# Substitutions in a minibinder against a globin domain-containing protein

The target is a globin domain-containing protein from Gammaproteobacteria.

Target sequence: MGITRDSKMIDKALIENSFEQAAETLGDITPLVYEQFFAQFPEAEELFNIKGPQFNADLKNKMVSDALYTFMEYLDTPEEVEIVFKYTIPQHVDLNIPMKYFTGLLSAVAQVVCDTTPDQDKAATSASWSALLAKFDALVVKYSTE

Starting binder sequence: MKSRREELEEFFEELFRLIREAIEELKRSGGSGDDEEERMRAFRRIMREFREFIEETDPVFQAAAFFFFFFLIILFN

Computed backbone of the complex, before any changes:
């Protein structure tokens, strides 16, 4: 029942409810998100070692919080999120920033939420999160060539 | 009167102009690693300017823009 990238219908209520359940169960999800992210990209841990430990912790918290806001805004006004991707993705490409870290962090958030989801809801919840991630993957592809 | 889409497009065009100027300033001021503390002061100033600029727009787009901006900063380091 892991996360897949296969596109299906996004069930907004499942996304919102699963995140709320994960937050109630875990509290701050940031440590688990970065555990997943750095398991996938061990070399990325050095990128967060910019300043002292407090700054690095604050940066990690902010990036997870912003990723969550981005997911939630897509559920309500996807056309406005598309504007954000339209203007940000080409800038990342021009600067040779690897988009795998961006999509990897989003995947890590989804994985933590789905791992926390009760077994009876896990299949449907994972399908909705996979569909949502597929939308963001498609936006990255679309605006990497513009 | 500009449409919502046009206002957002103009906001992001200006945002990324500011980000590129800031990145180039950081490269000029200490890209060879001469003074770590001076590089960090420039970084903090850039983050403050970025935050001040985006606070005048929709909070949801503030969060999304800030998220992408952090990926640019990670690349810088």
């Amino acid at each position: 029942m892991g996360i897949t990238r296969d596109s299906k219908m996004i069930d907004k209520a499942l996304i919102e409810n699963s995140f709320e359940q994960a937050a109630e169960t875990l509290g701050d999800i940031t440590p688990l998100v970065y555990e997943q992210f750095f398991a996938q990209f061990p070399e990325a841990e050095e990128l967060f070692n910019i300043k002292g430990p407090q700054f690095n912790a604050d940066l990690k918290n902010k990036m997870v919080s912003d990723a969550l806001y981005t997911f939630m805004e897509y559920l309500d006004t996807p056309e406005e999120v598309e504007i954000v991707f339209k203007y940000t993705i080409p800038q990342h490409v021009d600067l040779n920033i690897p988009m795998k870290y961006f999509t990897g962090l989003l995947s890590a958030v989804a994985q933590v939420v789905c791992d926390t989801t009760p077994d009876q809801d896990k299949a449907a919840t994972s399908a909705s999160w996979s569909a949502l991630l597929a939308k963001f993957d498609a936006l990255v592809v679309k605006y990497s060539t513009e | 009167m500009k449409s919502r889409r046009e206002e957002l497009e103009e906001f992001f065009e200006e945002l990324f102009r500011l980000i590129r100027e800031a990145i180039e300033e950081l490269k000029r001021s200490g890209g060879s690693g001469d003074d770590e503390e001076e590089r960090m002061r420039a970084f903090r100033r850039i983050m403050r300017e970025f935050r001040e600029f985006i606070e005048e727009t929709d909070p949801v787009f503030q969060a999304a823009a800030f998220f992408f901006f952090f990926f640019l900063i990670i690349l810088f380091n």

All structures and binding outcomes here come from computation, not from measurement.

## Trial 1: R20->H, I23->Y, F66->A

Together, R20->H and I23->Y in binder helix 1 and F66->A in helix 3 score below the parent, which is the starting design. Neither sequence is placed reliably on the target, so contacts cannot explain the drop. The parent stays.

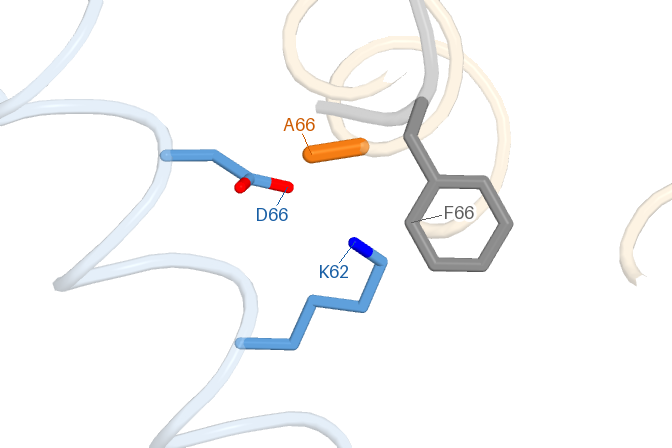
Binder F66->A with target K62 and D66, with the old side chain gray, the new one orange and target residues blue. These views use one predicted model apiece and draw its polar contacts as dashes; the discussion ignores those that don't recur across predictions.

## Trial 2: E13->T, V60->R

E13->T in helix 1 with V60->R in helix 3 is predicted to diminish binding. The pair removes a negative charge and adds a positive one, but the binder's position is uncertain before and after. Neither is kept.

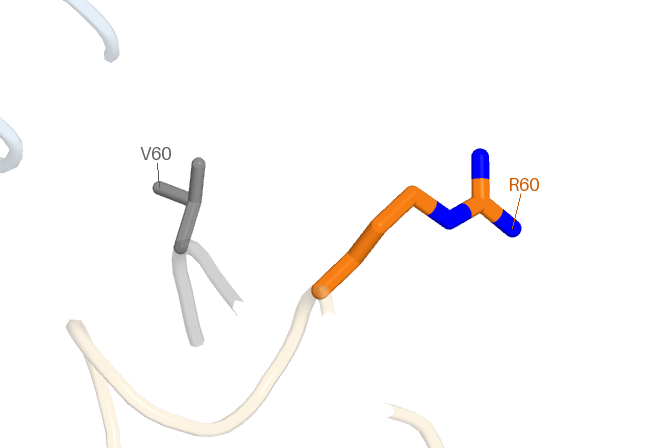
Binder V60->R, with the old binder laid onto the new pose and no target residue near enough to draw.

## Trial 3: M40->D, L72->N, N77->L

Combining M40->D in helix 2, L72->N in helix 3 and N77->L at the tail is computed to be unfavorable. Two hydrophobic helix residues become polar ones that suit helices less well, which might weaken the fold. There is still no dependable pose, and the set is dropped.

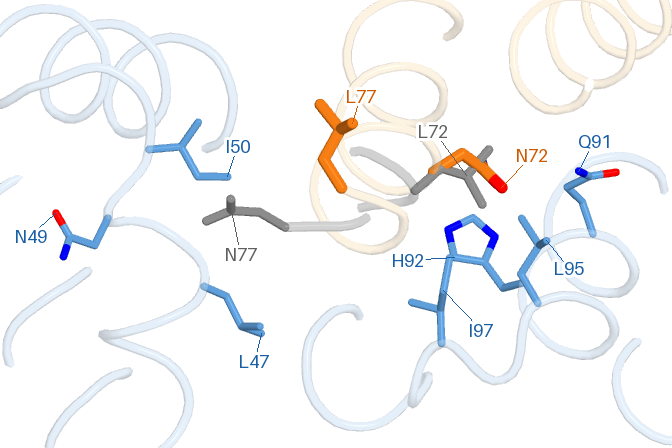
Binder L72->N and N77->L with target residues including L47, I50, H92 and I97.

## Trial 4: F12->Q, L72->Q

The variant with F12->Q in helix 1 and L72->Q in helix 3 scores below the parent and is discarded. Lost hydrophobic surface is a possible cause, though no reliable contacts exist to support it.

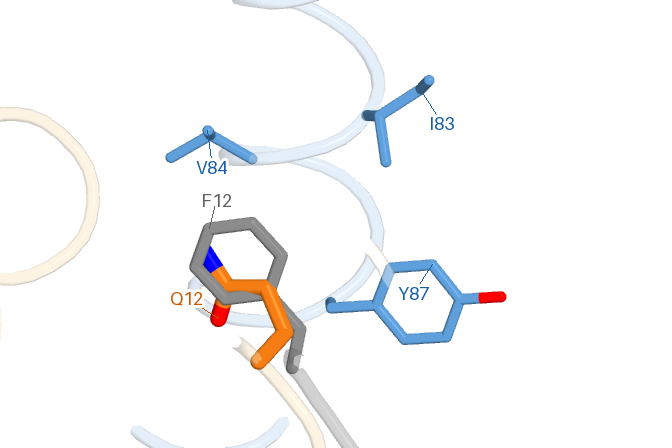
Binder F12->Q with target I83, V84 and Y87.

## Trial 5: R5->Q, E36->Q

R5->Q in helix 1 and E36->Q in helix 2 leave predicted binding about the same. Neutralizing these opposite charges does not settle the binder onto a site, and the parent stays.

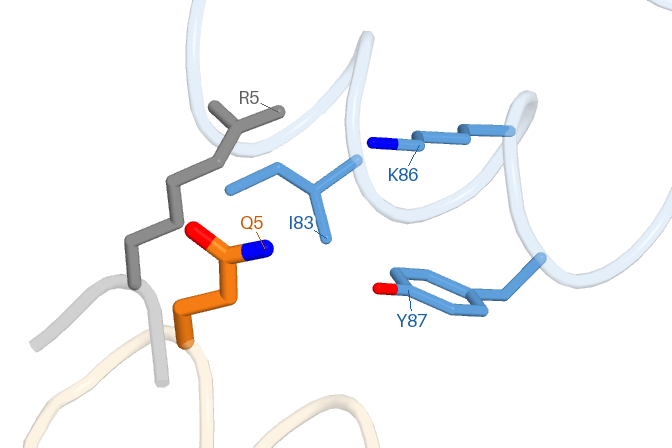
Binder R5->Q with target I83, K86 and Y87.

## Trial 6: R5->K, E13->R

With R5->K and E13->R, the design scores about level with the parent. Helix 1 becomes more positive, but the binding mode remains unresolved. The pair is not kept.

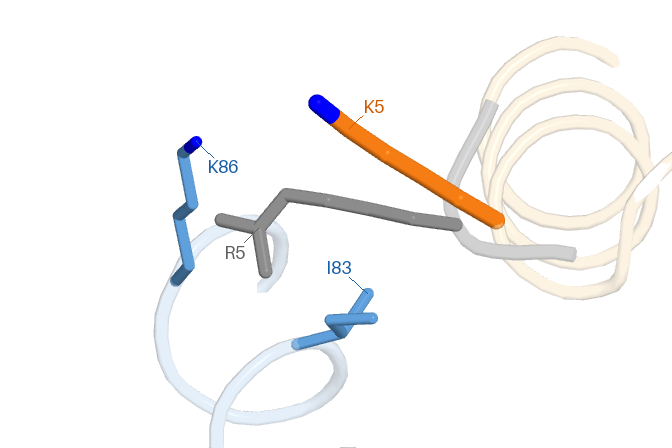
Binder R5->K with target I83 and K86.

## Trial 7: R4->Q, I73->H

Pairing R4->Q in helix 1 with I73->H in helix 3 is predicted to diminish binding. A charge is removed and a hydrophobic side chain turns polar, but without a trustworthy pose the cause is unclear. The starting design remains the parent.

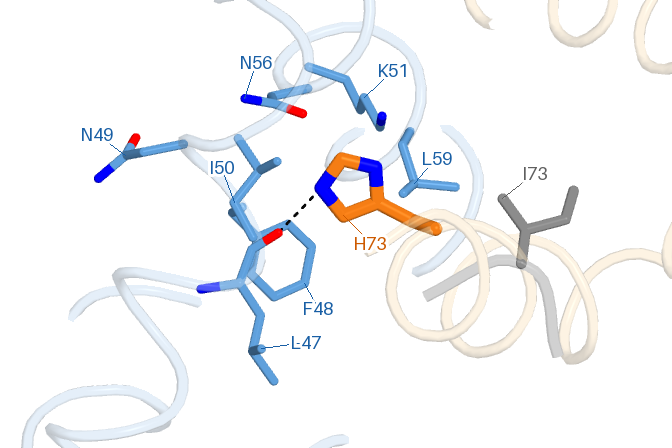
Binder I73->H with target residues including L47, F48, I50 and L59.

## Trial 8: F69->Y, N77->H

F69->Y in helix 3 and N77->H at the tail together score above the parent. A well-defined complex now appears, with binder Y69 against target L59 and M63, and binder H77 against target L47. Both rings offer a flat face for hydrophobic contact along with a polar edge, which may help fix one orientation. Their separate contributions are unknown, and both are carried forward.

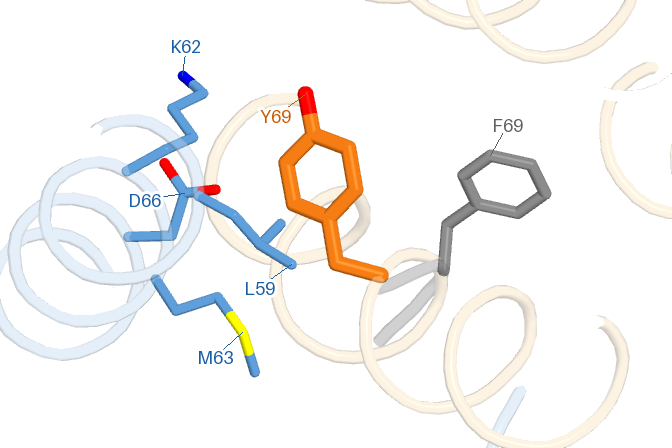
Binder F69->Y with target L59, K62, M63 and D66.

## Trial 9: F67->W, Y69->F, F70->Y

Making F67->W, Y69->F and F70->Y in helix 3 is computed to be unfavorable. In the parent, binder F67 lies against target V84, F85, T88 and F102, with a backbone-mediated hydrogen bond to target H92. Binder F70 meets target M63, Y101 and F102.

The variant loses its defined pose. Undoing the recent tyrosine substitution or adding bulk among these mostly hydrophobic neighbors could be responsible. The parent stays.

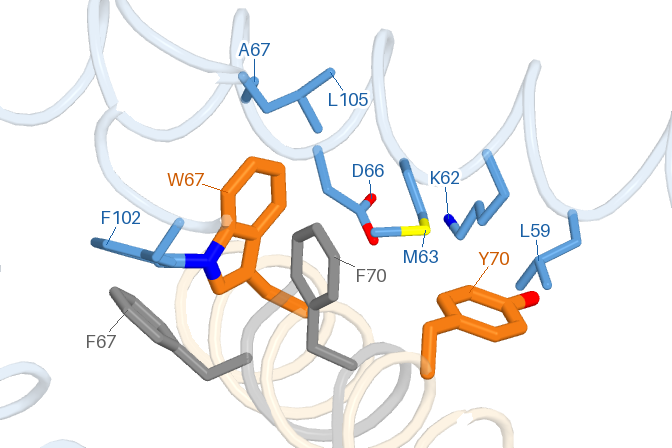
Binder F67->W and F70->Y with target residues including M63, A67, F102 and L105.

## Trial 10: F12->W, F70->Y

F12->W with F70->Y scores below the parent and is dropped. Binder F12 normally rests on target I83, V84, Y87 and T88, but the variant cannot be placed with confidence. F70->Y is shared with the previous trial, suggesting that a hydroxyl fits poorly near target M63 and F102. The larger tryptophan could also be at fault.

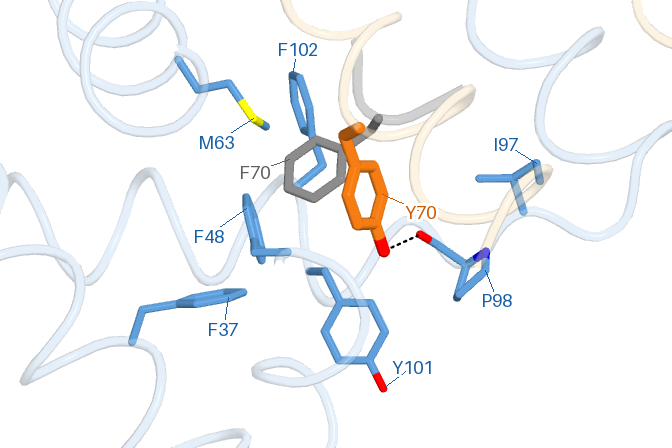
Binder F70->Y with target residues including F37, M63, Y101 and F102.

## Trial 11: R4->H, F66->K, F70->H

The combination of R4->H, F66->K and F70->H is predicted to diminish binding. In the parent, binder R4 forms a salt bridge with target E80, and binder F66 sits among target D66, A67, F102, L105 and L106.

The pose again becomes uncertain. Lysine might pair with target D66, but it would bring charge into largely nonpolar surroundings. Histidine is also more polar than binder F70 and a poor stand-in for the arginine's charge. None of these is kept.

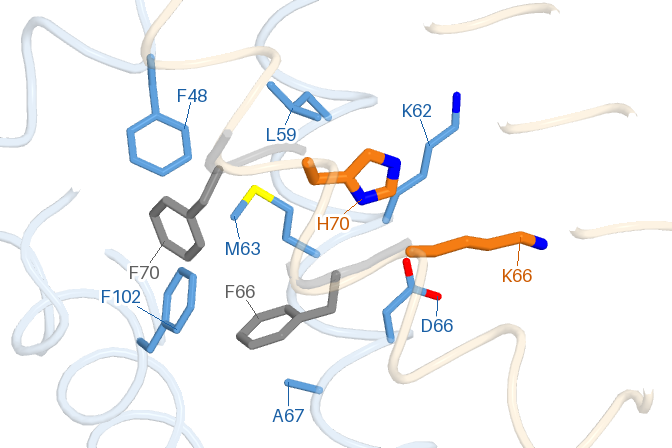
Binder F70->H and F66->K with target residues including F48, M63, D66 and F102.

## Trial 12: F67->W, I74->Y

Introducing F67->W and I74->Y in helix 3 is computed to be roughly neutral. Binder W67 retains target F85, T88, F102 and the hydrogen bond to H92, while exchanging V84 for M99. Binder Y74 keeps the isoleucine's contacts with target L47 and I97 and adds P98.

The larger rings appear to fit without a net benefit, so tryptophan alone probably does not explain trial 9. The parent stays.

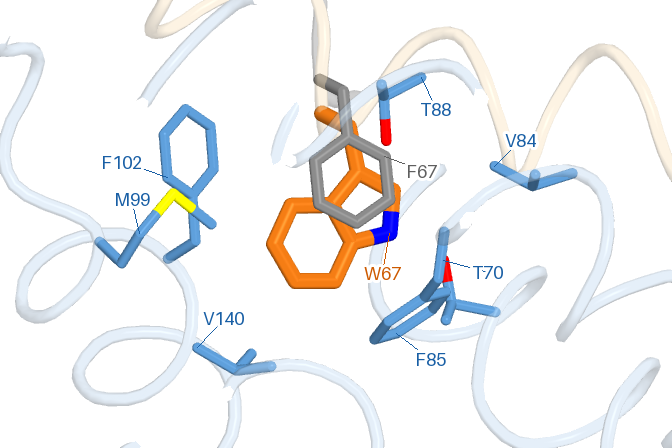
Binder F67->W with target residues including F85, T88, M99 and F102.

## Trial 13: F16->V

On its own, F16->V in helix 1 scores about the same as the parent. Binder F16 touches target Y87 and Q91, whereas the shorter valine reaches only Q91. Binder E9 trades a hydrogen bond to target Y87 for a salt bridge with K86, and binder I74 loses target L47. The ring seems dispensable, but valine is not adopted.

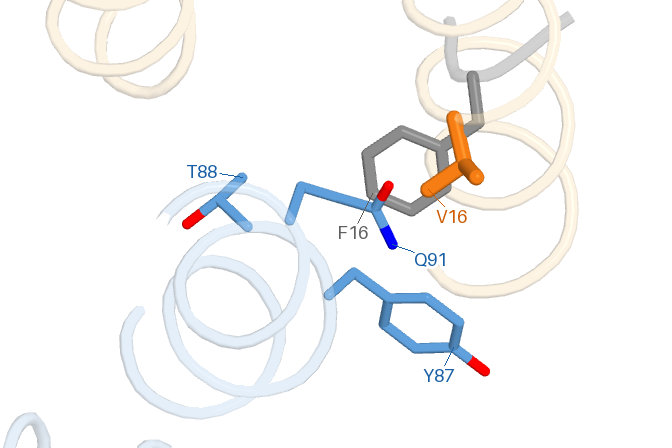
Binder F16->V with target Y87, T88 and Q91.

## Trial 14: F16->L

F16->L is predicted to boost binding. Leucine maintains contact with both target Y87 and Q91, so it may offer the reach that valine lacks with less bulk than phenylalanine. The contacts alone do not explain the gain, since binder E9 loses its hydrogen bond to target Y87 and binder I74 loses target L47. L16 joins the parent.

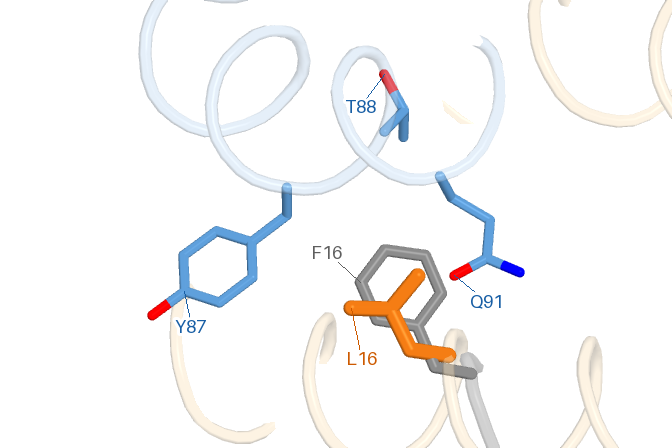
Binder F16->L with target Y87, T88 and Q91.

## Trial 15: A65->S

A65->S in helix 3 is computed to be unfavorable. The alanine only grazes target D66, while serine forms a hydrogen bond with it. That bond may not repay the cost of stripping water from both groups, or serine's weaker preference for helices. Alanine stays.

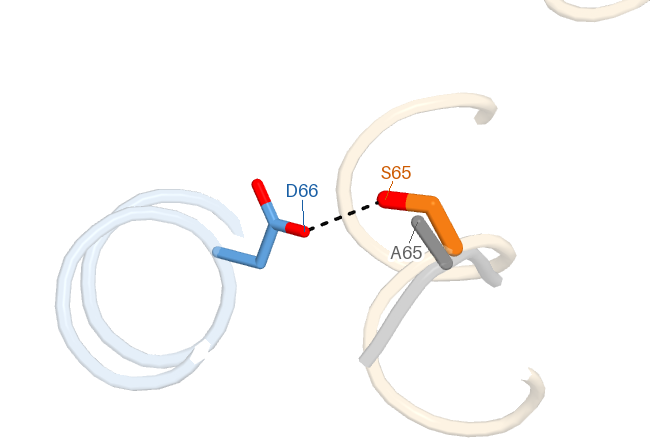
Binder A65->S with target D66.

## Trial 16: I73->A

The I73->A variant scores far below the parent. Binder I73, near the end of helix 3, nestles against target L47, I50 and L59, and shortening it leaves no reliable pose. This single substitution points to a hydrophobic anchor that needs a sizable nonpolar side chain, consistent with the histidine result in trial 7. Isoleucine is retained.

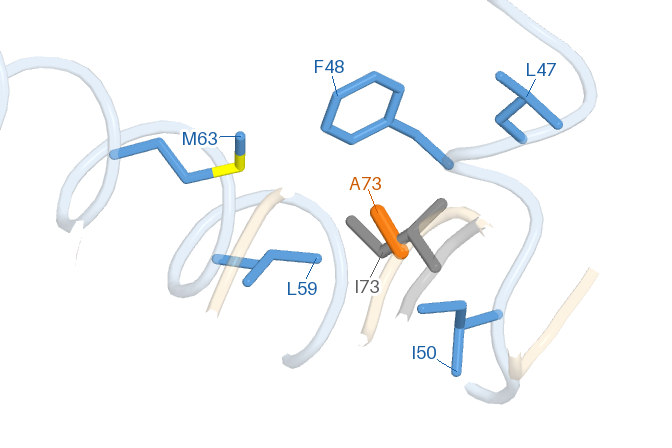
Binder I73->A with target L47, F48, I50, L59 and M63.

## Trial 17: F12->L, I23->V, F71->T

F12->L and I23->V in helix 1, with F71->T in helix 3, are predicted to boost binding greatly. Binder L12 preserves contact with target I83, V84 and Y87, and binder V23 still touches target L95. Binder F71 lies against target Q91, H92, L95 and I97, whereas T71 keeps I97 and hydrogen bonds to H92.

Elsewhere, binder E13 reaches target Y87, binder L16 gains a backbone-mediated hydrogen bond with target Q91, and binder V60 loses target E73. Smaller side chains may let the helices seat better, and threonine supplies a polar partner for the histidine. No substitution can be credited alone, and all three are carried forward.

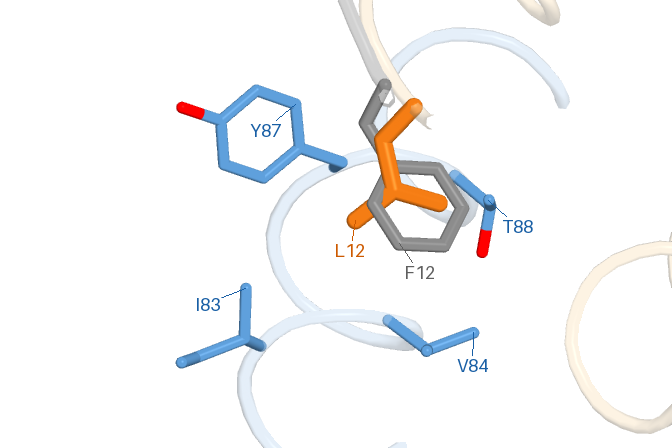
Binder F12->L with target I83, V84, Y87 and T88.

## Trial 18: L16->K, M47->P, F66->L

Together, L16->K, M47->P and F66->L score far below the parent. Binder K16 keeps target Q91 but loses Y87. Binder M47 in helix 2 only brushes target L59, and the proline makes no lasting contact and may distort that helix. Binder L66 keeps target M63, D66, A67 and F102 but no longer reaches L105 or L106.

Underfilling this hydrophobic pocket is a plausible cost, though any of the three could drive the loss. The parent stays.

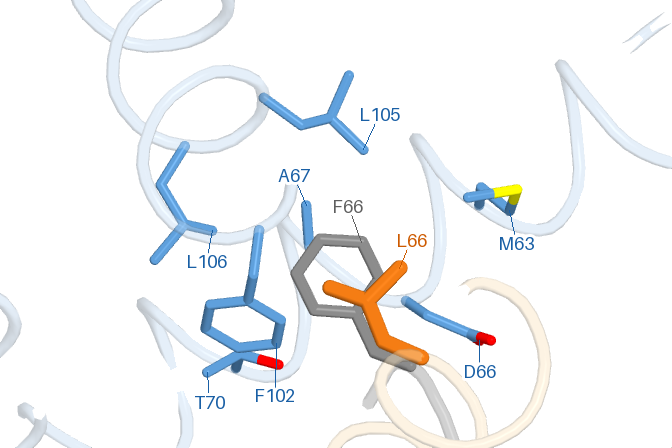
Binder F66->L with target residues including M63, F102, L105 and L106.

## Trial 19: F61->L, Q62->K

F61->L with Q62->K in helix 3 is computed to be favorable. Neither residue at binder position 61 contacts the target consistently. Binder Q62 hydrogen bonds to target K62 and touches target Y69. The lysine gives up that bond, keeps target Y69 and gains target D66.

Positive charge near this aspartate may help, although no salt bridge is seen and an indirect effect of L61 is possible. Binder V60 regains target E73, while binder L16 loses its hydrogen bond to target Q91. Both substitutions are kept.

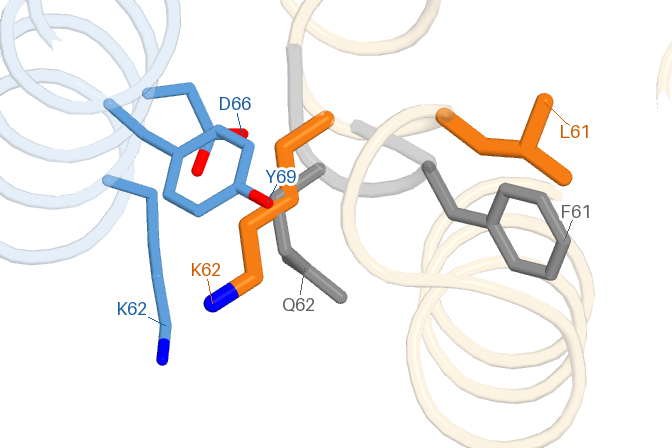
Binder Q62->K and F61->L with target K62, D66 and Y69.

## The final design

The design from trial 19 is the best overall, scoring far above the start with a confidently predicted interface. It carries F12->L, F16->L, I23->V, F61->L, Q62->K, F69->Y, F71->T and N77->H.

Final binder sequence: MKSRREELEEFLEELLRLIREAVEELKRSGGSGDDEEERMRAFRRIMREFREFIEETDPVLKAAAFFFYFTLIILFH

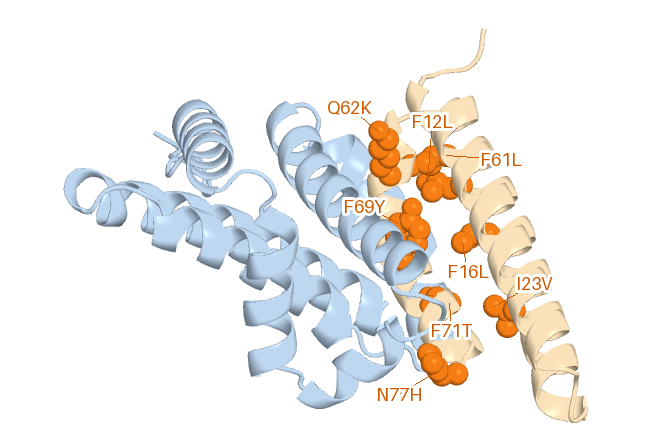
The final complex, with the target pale blue, the binder pale orange and side chains that differ from the start as orange spheres.

## What this target wants from a binder

The predictions favor a hydrophobic helix 3 at the center of the interface. Binder I73, against target L47, F48 and I50, is the best-supported anchor. Phenylalanine is favored at binder position 66, reaching target L105 and L106, and at position 70, among target F37, F48, M63 and F102, although both were changed only in combinations. Binder position 67 accommodates a large aromatic near target F85 and F102.

Around this core, the predictions favor side chains with some polar character: binder Y69 by target L59 and M63, T71 bonding to target H92, H77 bonding to the backbone of target E46 and L47, and K62 near target D66. Each arrived with other substitutions. On helix 1, moderate aliphatic residues suit the target surface from I83 to L95, with L16 supported on its own and L12 and V23 as part of a set. Binder R4 adds a salt bridge to target E80.

The predictions argue against shrinking binder I73 or placing serine at position 65, and more tentatively against smaller or more polar residues at 66, polar rings at 70 and proline in helix 2. An added hydrogen bond or a larger side chain does not by itself improve predicted binding.